# Fitting an antibody to a BON domain-containing protein

How does an antibody grip a surface where exposed hydrophobic side chains lie among charged and polar ones? It has to cover the greasy parts while replacing the hydrogen bonds that their neighbors make with water. A site of helices and loops on a BON domain-containing protein from Pirellulaceae poses this problem.

Target sequence: MIDTLEPQSSMQARNRLHESPITELRDLEIVEDGECLCISGRVRSFYHKQLAQETVRQTAPGWTVVNRVAVD

Starting antibody Fv: VH: EVQLQESGPGLVKPSETLSLTCTVSGDSISTALLNWIRQPPGRALEWMGYIDSEGNTVYSLSLRSRITISRDTSKNQYSLRLSSVTAADTAMYYCALVRLVPPIKMYWGQGTTVTVSS VL: DIVLTQSPSSLSASVGDRVTITCRASESISYKGTNFLHWFQQKPGKAPKLLIYLASRLASGVPSRFSGSGSGTDFTLTISSLQPEDFATYYCQQALDDPLTFGQGTKLEIK

Predicted structure:
């Protein structure tokens, strides 16, 4: 029997990041916090930080996306 | 259809500030990567900087001390200021809106010429 | 800053020719299996147009005679059979690290 306790919205967003043809996004994490999806992790540039945000927004129309990804 | 239009003075005196505005229609600037690129007459493209959807700015090293990019999401506009201009800043200036999720989409303005001359 | 050097700076070719333009980066622009290089076409008096993104992917509406290849520091744009509308200047751009940078351009002229 499959356990369904995991947050569905954050799982969908994480799956889109992990399935992206842009392999850098695979290490990022999504946390559901109220009606917000929070992205965290590290990327090399603000360009890639923006890419992560756009990717998550595609999967979650109507959610507030909070981008806490650090840029090294 | 997404359209970008640069506007501002075509002539700027040396030592003054070059100021341009990009007006965007057909898409929101609040979620996009917003760029300024310039091209001196007969020369290569030069990326000047961008402002991202969170308001973070990144500038080319050569311009960093003189450039400011800002946005006004309520007007769907973003702007370029370049201080202390010289003749070397004479160029065609382009604004460009970028959507990064593949397939990557880029929308460019037609460009506006700025001449720095006394 | 990552410097991109294009070769050649200019070339002359005839309609129907196969053309190859190269872009070399001062350090690798490959990261976790992705090549962060884009190619642009610019005709005189016009804004640039995206041709190839991520080294090898065709942008929307770009004819299949354009192709891109390469990895690491060495990248190639190929036009398999030149058409009259392909005479333009071509630029590479890296998007791995801030600040973004362009190559110096390659001007393709009619022979």

All structures and binding outcomes here are computational estimates, and none has been measured. Numbering runs sequentially along each chain, without an antibody numbering scheme. Antibody residues are marked VH or VL, and unmarked residues belong to the target. Each design is made from and compared with the current lead, initially the starting Fv.

## The patch around R44 and F46

The first design changes V to T at VH position 58 and L to F at VL position 96, and is predicted to diminish binding sharply. In the lead, VH V58 lies against F46 and VL L96 against R44. The variant cannot be placed reliably on the target. Threonine may be too polar or phenylalanine too bulky, but their effects cannot be separated.

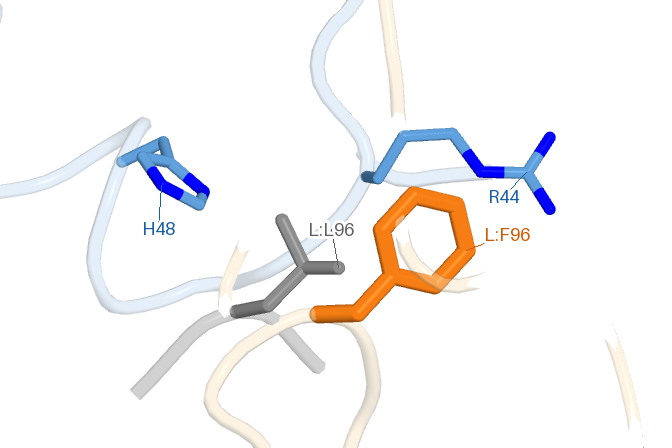
L to F at VL position 96 near R44 and H48, with the old side chain gray, the new one orange and target residues blue. Dashes in these pictures mark polar contacts in a single prediction; the discussion ignores those that don't recur across predictions.

## The heavy chain from I22 to R57

Changing T to N at VH position 31 and P to L at VH position 102 is predicted to boost binding. In CDR-H1, VH N31 keeps a backbone hydrogen bond to Q50 and adds a hydrogen bond to R57, a natural partner for an amide oxygen. In CDR-H3, VH L102 covers P21 as well as I22. Nearby, E54 trades some contacts for a salt bridge with VH R99. This design becomes the current lead.

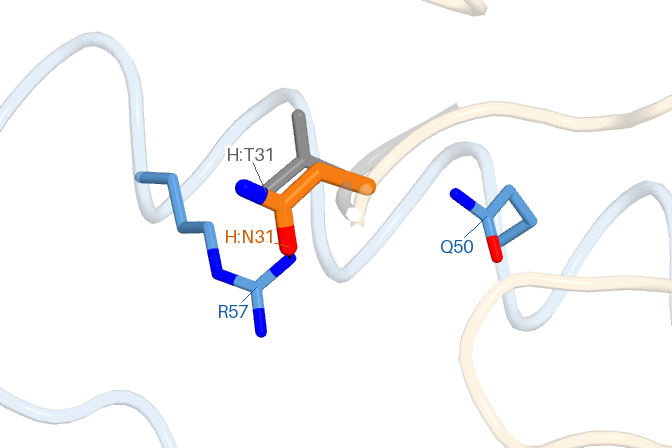
T to N at VH position 31, with Q50 and R57.

Reverting L to P at VH position 102 diminishes predicted binding. The P21 contact and the salt bridge to E54 both disappear. Leucine therefore contributes in its own right, plausibly by reaching further across the hydrophobic loop, and it stays.

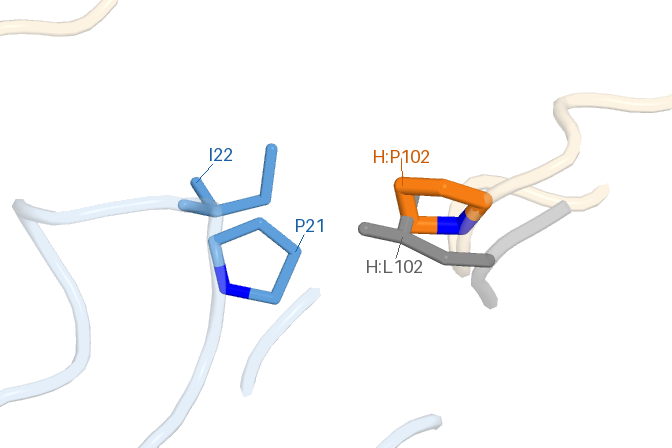
L to P at VH position 102, with P21 and I22.

## The stretch from S45 to Q50

The next design pairs D to N at VH position 52 with D to S at VL position 98, and is predicted to diminish binding greatly. In the lead, VH D52 only grazes F46 and Q50, as VL D98 does S45, F46 and Y47. Such light contacts do not explain why the variant has no dependable binding position.

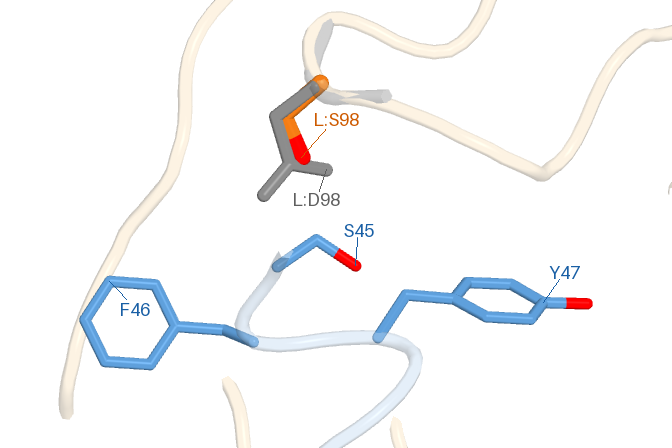
D to S at VL position 98, overlaid on the earlier design's pose beside S45, F46 and Y47.

With A to Q at VL position 95 and D to F at VL position 98, predicted binding falls steeply. VL A95, in CDR-L3, rests on Y47 while its backbone hydrogen-bonds to H48. Both replacements add bulk, and either could account for the lack of a convincing modelled complex.

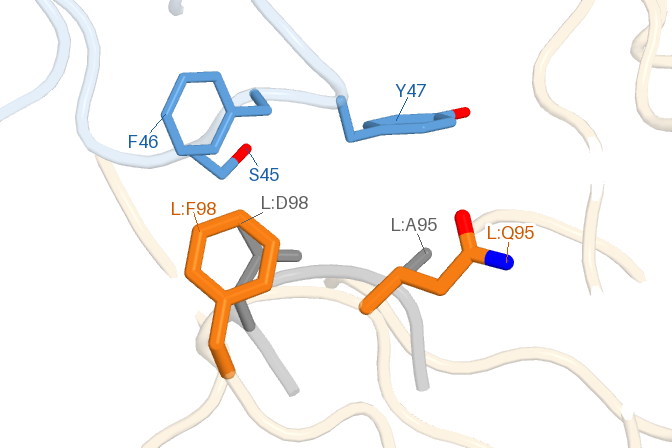
A to Q at VL position 95 and D to F at VL position 98, with S45, F46 and Y47.

Alone, A to R at VL position 95 is predicted to diminish binding severely. Again no reliable arrangement emerges, suggesting that the space against Y47 fits a methyl group but not a long side chain. The lead is unchanged.

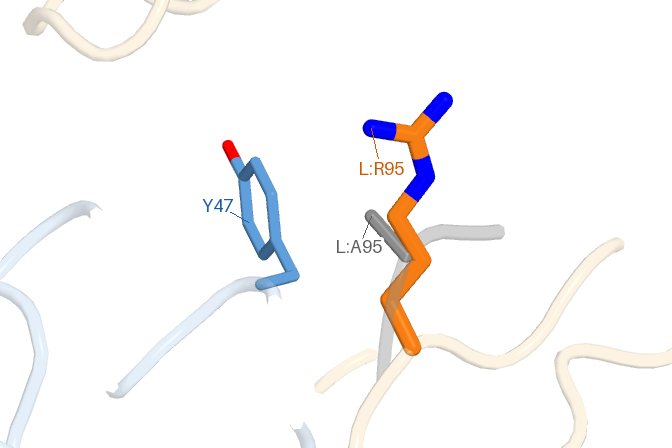
A to R at VL position 95, with Y47.

## The light chain at D27 and R44

Changing K to N at VL position 32 leaves predicted binding about the same. This CDR-L1 residue loses its salt bridge to D27, keeps its backbone hydrogen bond to T23, and leans on T23 instead of E24. The charge pair appears dispensable, though the lead retains lysine.

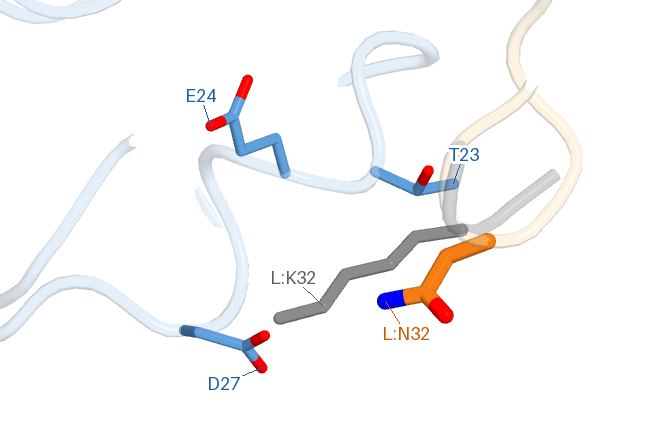
K to N at VL position 32, with T23, E24 and D27.

A change of D to E at VL position 97 is predicted to diminish binding. Glutamate still touches R44 but loses aspartate's salt bridge, and several heavy-chain contacts rearrange. Since the charge is conserved, the extra methylene probably misplaces the carboxylate.

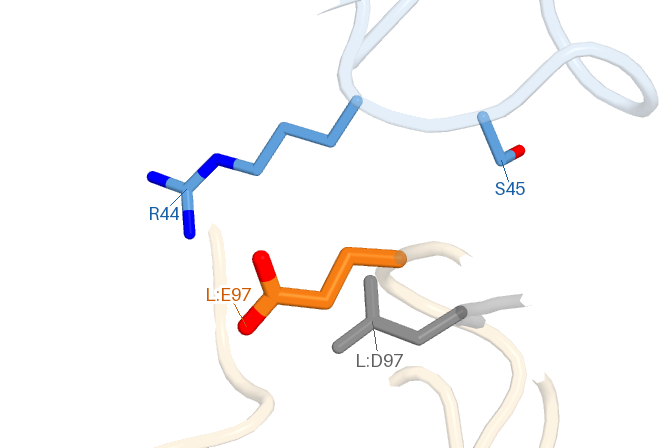
D to E at VL position 97, with R44 and S45.

Next door, L to V at VL position 96 is predicted to boost binding. Valine maintains the contact with R44, and its backbone now hydrogen-bonds to R44 and H48. A shorter side chain may let the main chain settle closer. Valine joins the current lead.

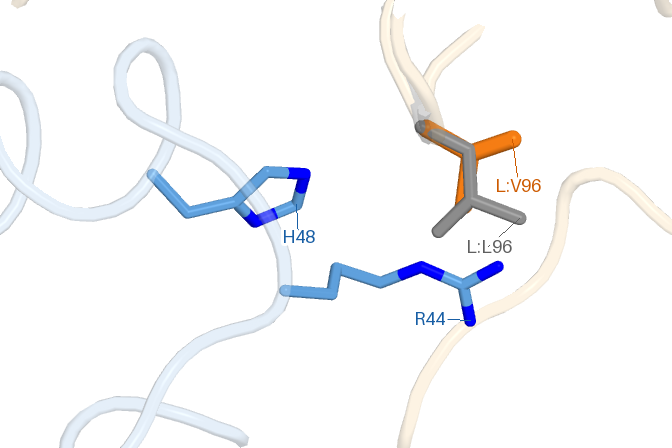
L to V at VL position 96, with R44 and H48.

Changing D to G at VL position 98 greatly diminishes predicted binding. Aspartate only brushes S45 and F46, while glycine makes no lasting contact, and VH Y50 also loses its packing against F46. Glycine's flexibility may unsettle CDR-L3, and the change is dropped.

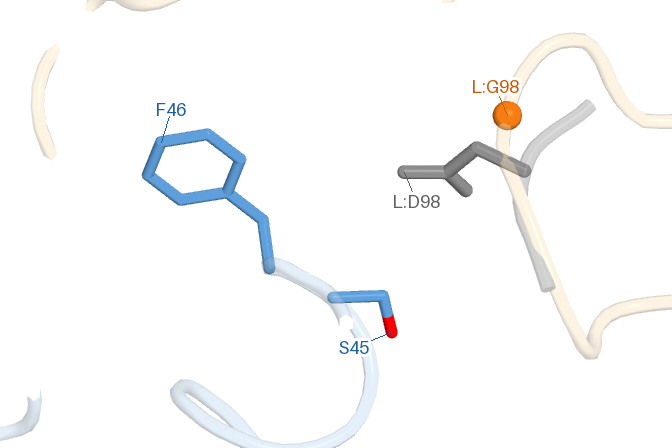
D to G at VL position 98, with S45 and F46.

The design with K to G at VL position 32 is predicted to diminish binding. The backbone bond to T23 survives, but this residue's contacts with E24 and D27 vanish. Because asparagine is tolerated without the salt bridge, lost packing or added flexibility is the likelier cause. Lysine stays.

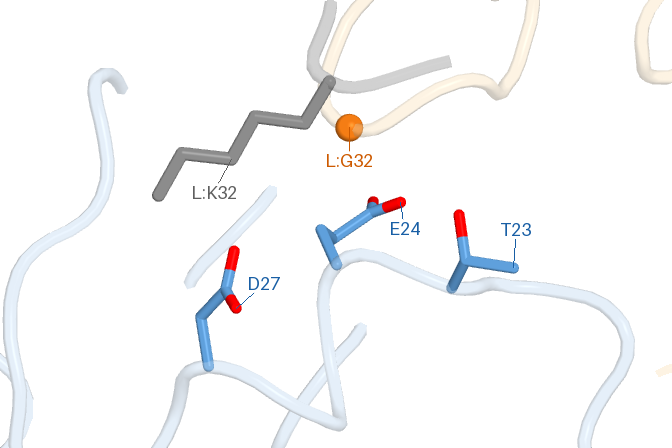
K to G at VL position 32, with T23, E24 and D27.

## Along the helix from F46 to Q58

Together, S to D at VH position 53 and F to G at VL position 36 are predicted to diminish binding sharply. In the lead, VH S53 hydrogen-bonds to Q50 and Q53, while VL F36 nestles against I22, H48 and L51. The variant's placement is uncertain, and either the new charge or the missing ring could be responsible.

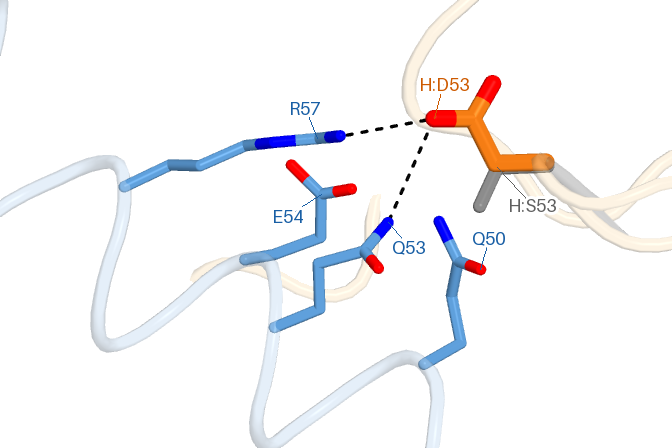
S to D at VH position 53, with Q50, Q53, E54 and R57.

Changing D to N at VL position 98 brings a large drop in predicted binding. No trustworthy complex emerges, although the amide nearly matches aspartate's shape. The faint original contacts with S45 and F46 cannot explain this; the negative charge may support the loop or attract the target from a distance. The lead stands.

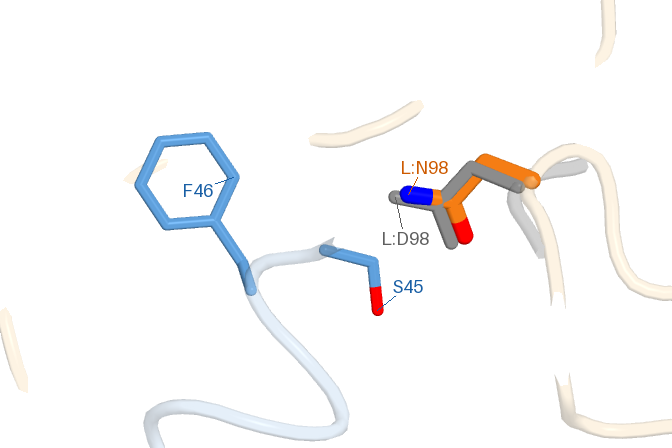
D to N at VL position 98, overlaid on the earlier design's pose beside S45 and F46.

Predicted binding is essentially unchanged by L to M at VH position 33. Both side chains lie against Y47 and Q50, so a medium-sized hydrophobic residue seems sufficient. Leucine remains.

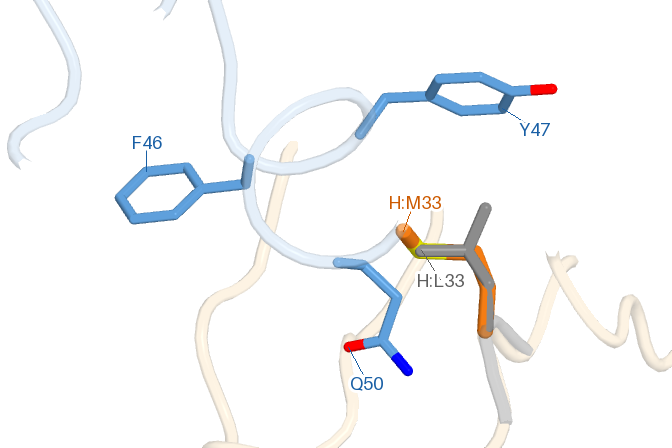
L to M at VH position 33, with F46, Y47 and Q50.

Changing V to A at VH position 101 is predicted to boost binding. Alanine still touches E54 and Q58, and backbone hydrogen bonds form from VH A101 to E54 and from VH L102 to Q58, although VH N31 and VL T34 lose contacts. Less bulk may again allow a closer backbone approach. This becomes the current lead.

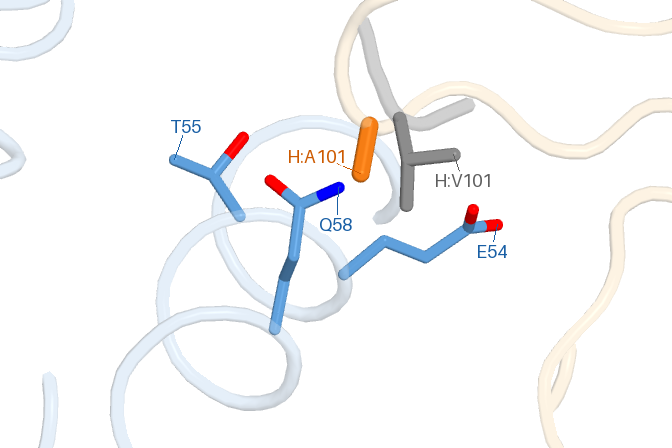
V to A at VH position 101, with E54, T55 and Q58.

## The edge at P21, I22 and T23

Combining L to W at VH position 102 with G to V at VL position 33 is predicted to diminish binding greatly. Tryptophan preserves leucine's contacts, and valine presses on T23, which glycine hardly reaches. Elsewhere some contacts form, but hydrogen bonds from the VH S53 side chain to Q50 and the VH L100 backbone to E54 are lost. Either larger residue may shift the antibody, and neither is kept.

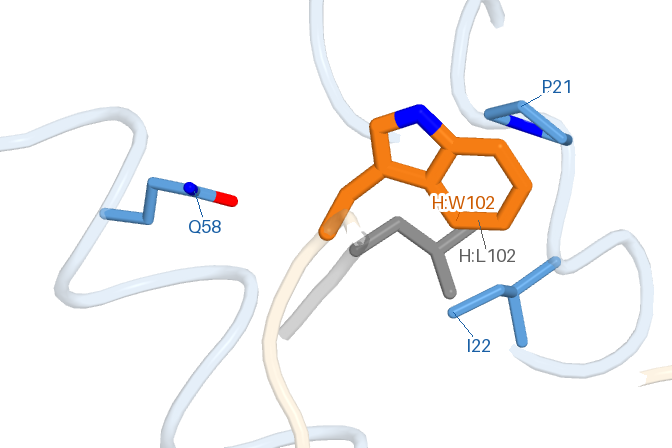
L to W at VH position 102, with P21, I22 and Q58.

With T to W at VL position 34, predicted binding is strongly diminished. Tryptophan packs against P21, I22 and T23, which threonine only skims, and hydrogen-bonds to the P21 backbone. However, VH S53 loses a hydrogen bond to Q50, and VH L100 and VH A101 lose theirs to E54. Extra contact at the edge seems to cost fit along the helix.

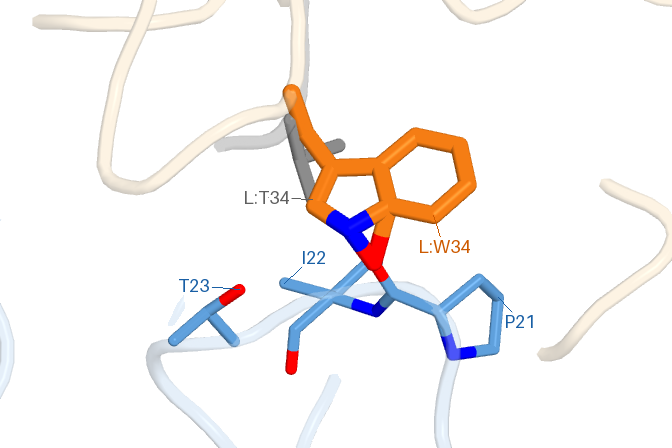
T to W at VL position 34, with P21, I22 and T23.

## The whole interface

The best design carries T to N at VH position 31, V to A at VH position 101, P to L at VH position 102 and L to V at VL position 96. Together these are predicted to boost binding greatly over the start, in a confidently modelled complex.

Final sequence: VH: EVQLQESGPGLVKPSETLSLTCTVSGDSISNALLNWIRQPPGRALEWMGYIDSEGNTVYSLSLRSRITISRDTSKNQYSLRLSSVTAADTAMYYCALVRLALPIKMYWGQGTTVTVSS VL: DIVLTQSPSSLSASVGDRVTITCRASESISYKGTNFLHWFQQKPGKAPKLLIYLASRLASGVPSRFSGSGSGTDFTLTISSLQPEDFATYYCQQAVDDPLTFGQGTKLEIK

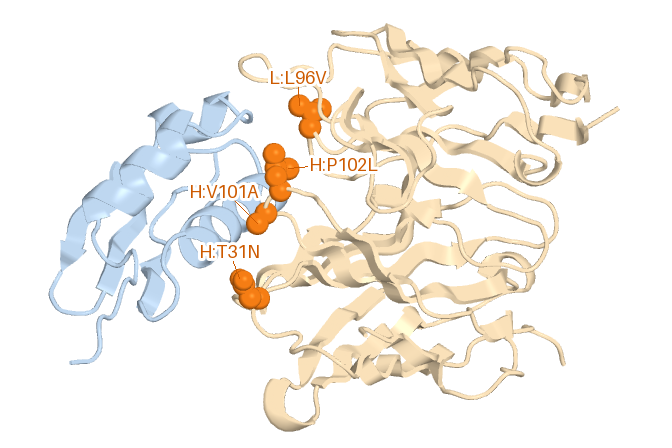
The final complex, with the target pale blue, the antibody pale orange and side chains that differ from the start as orange spheres.

The predictions favor hydrophobic and aromatic cover for F46, Y47 and L51, supplied by VH L33, VH Y50, VH V58, VH L100 and VL F36, with leucine at VH position 102 spanning P21 and I22. Around these sit short polar partners: VH S53 for Q50 and Q53, VH N31 for Q53 and R57, and VL D97 for R44.

Where the backbone hydrogen-bonds to R44, H48 or E54, the predictions favor compact choices at several positions: alanine at VL position 95 and VH position 101, and valine at VL position 96. They also favor keeping VL D98, however little it touches. They disfavor a long side chain at VL position 95, glutamate at VL position 97, glycine at VL position 32 and tryptophan at VL position 34. On this target, a well-seated backbone appears to matter more than added bulk.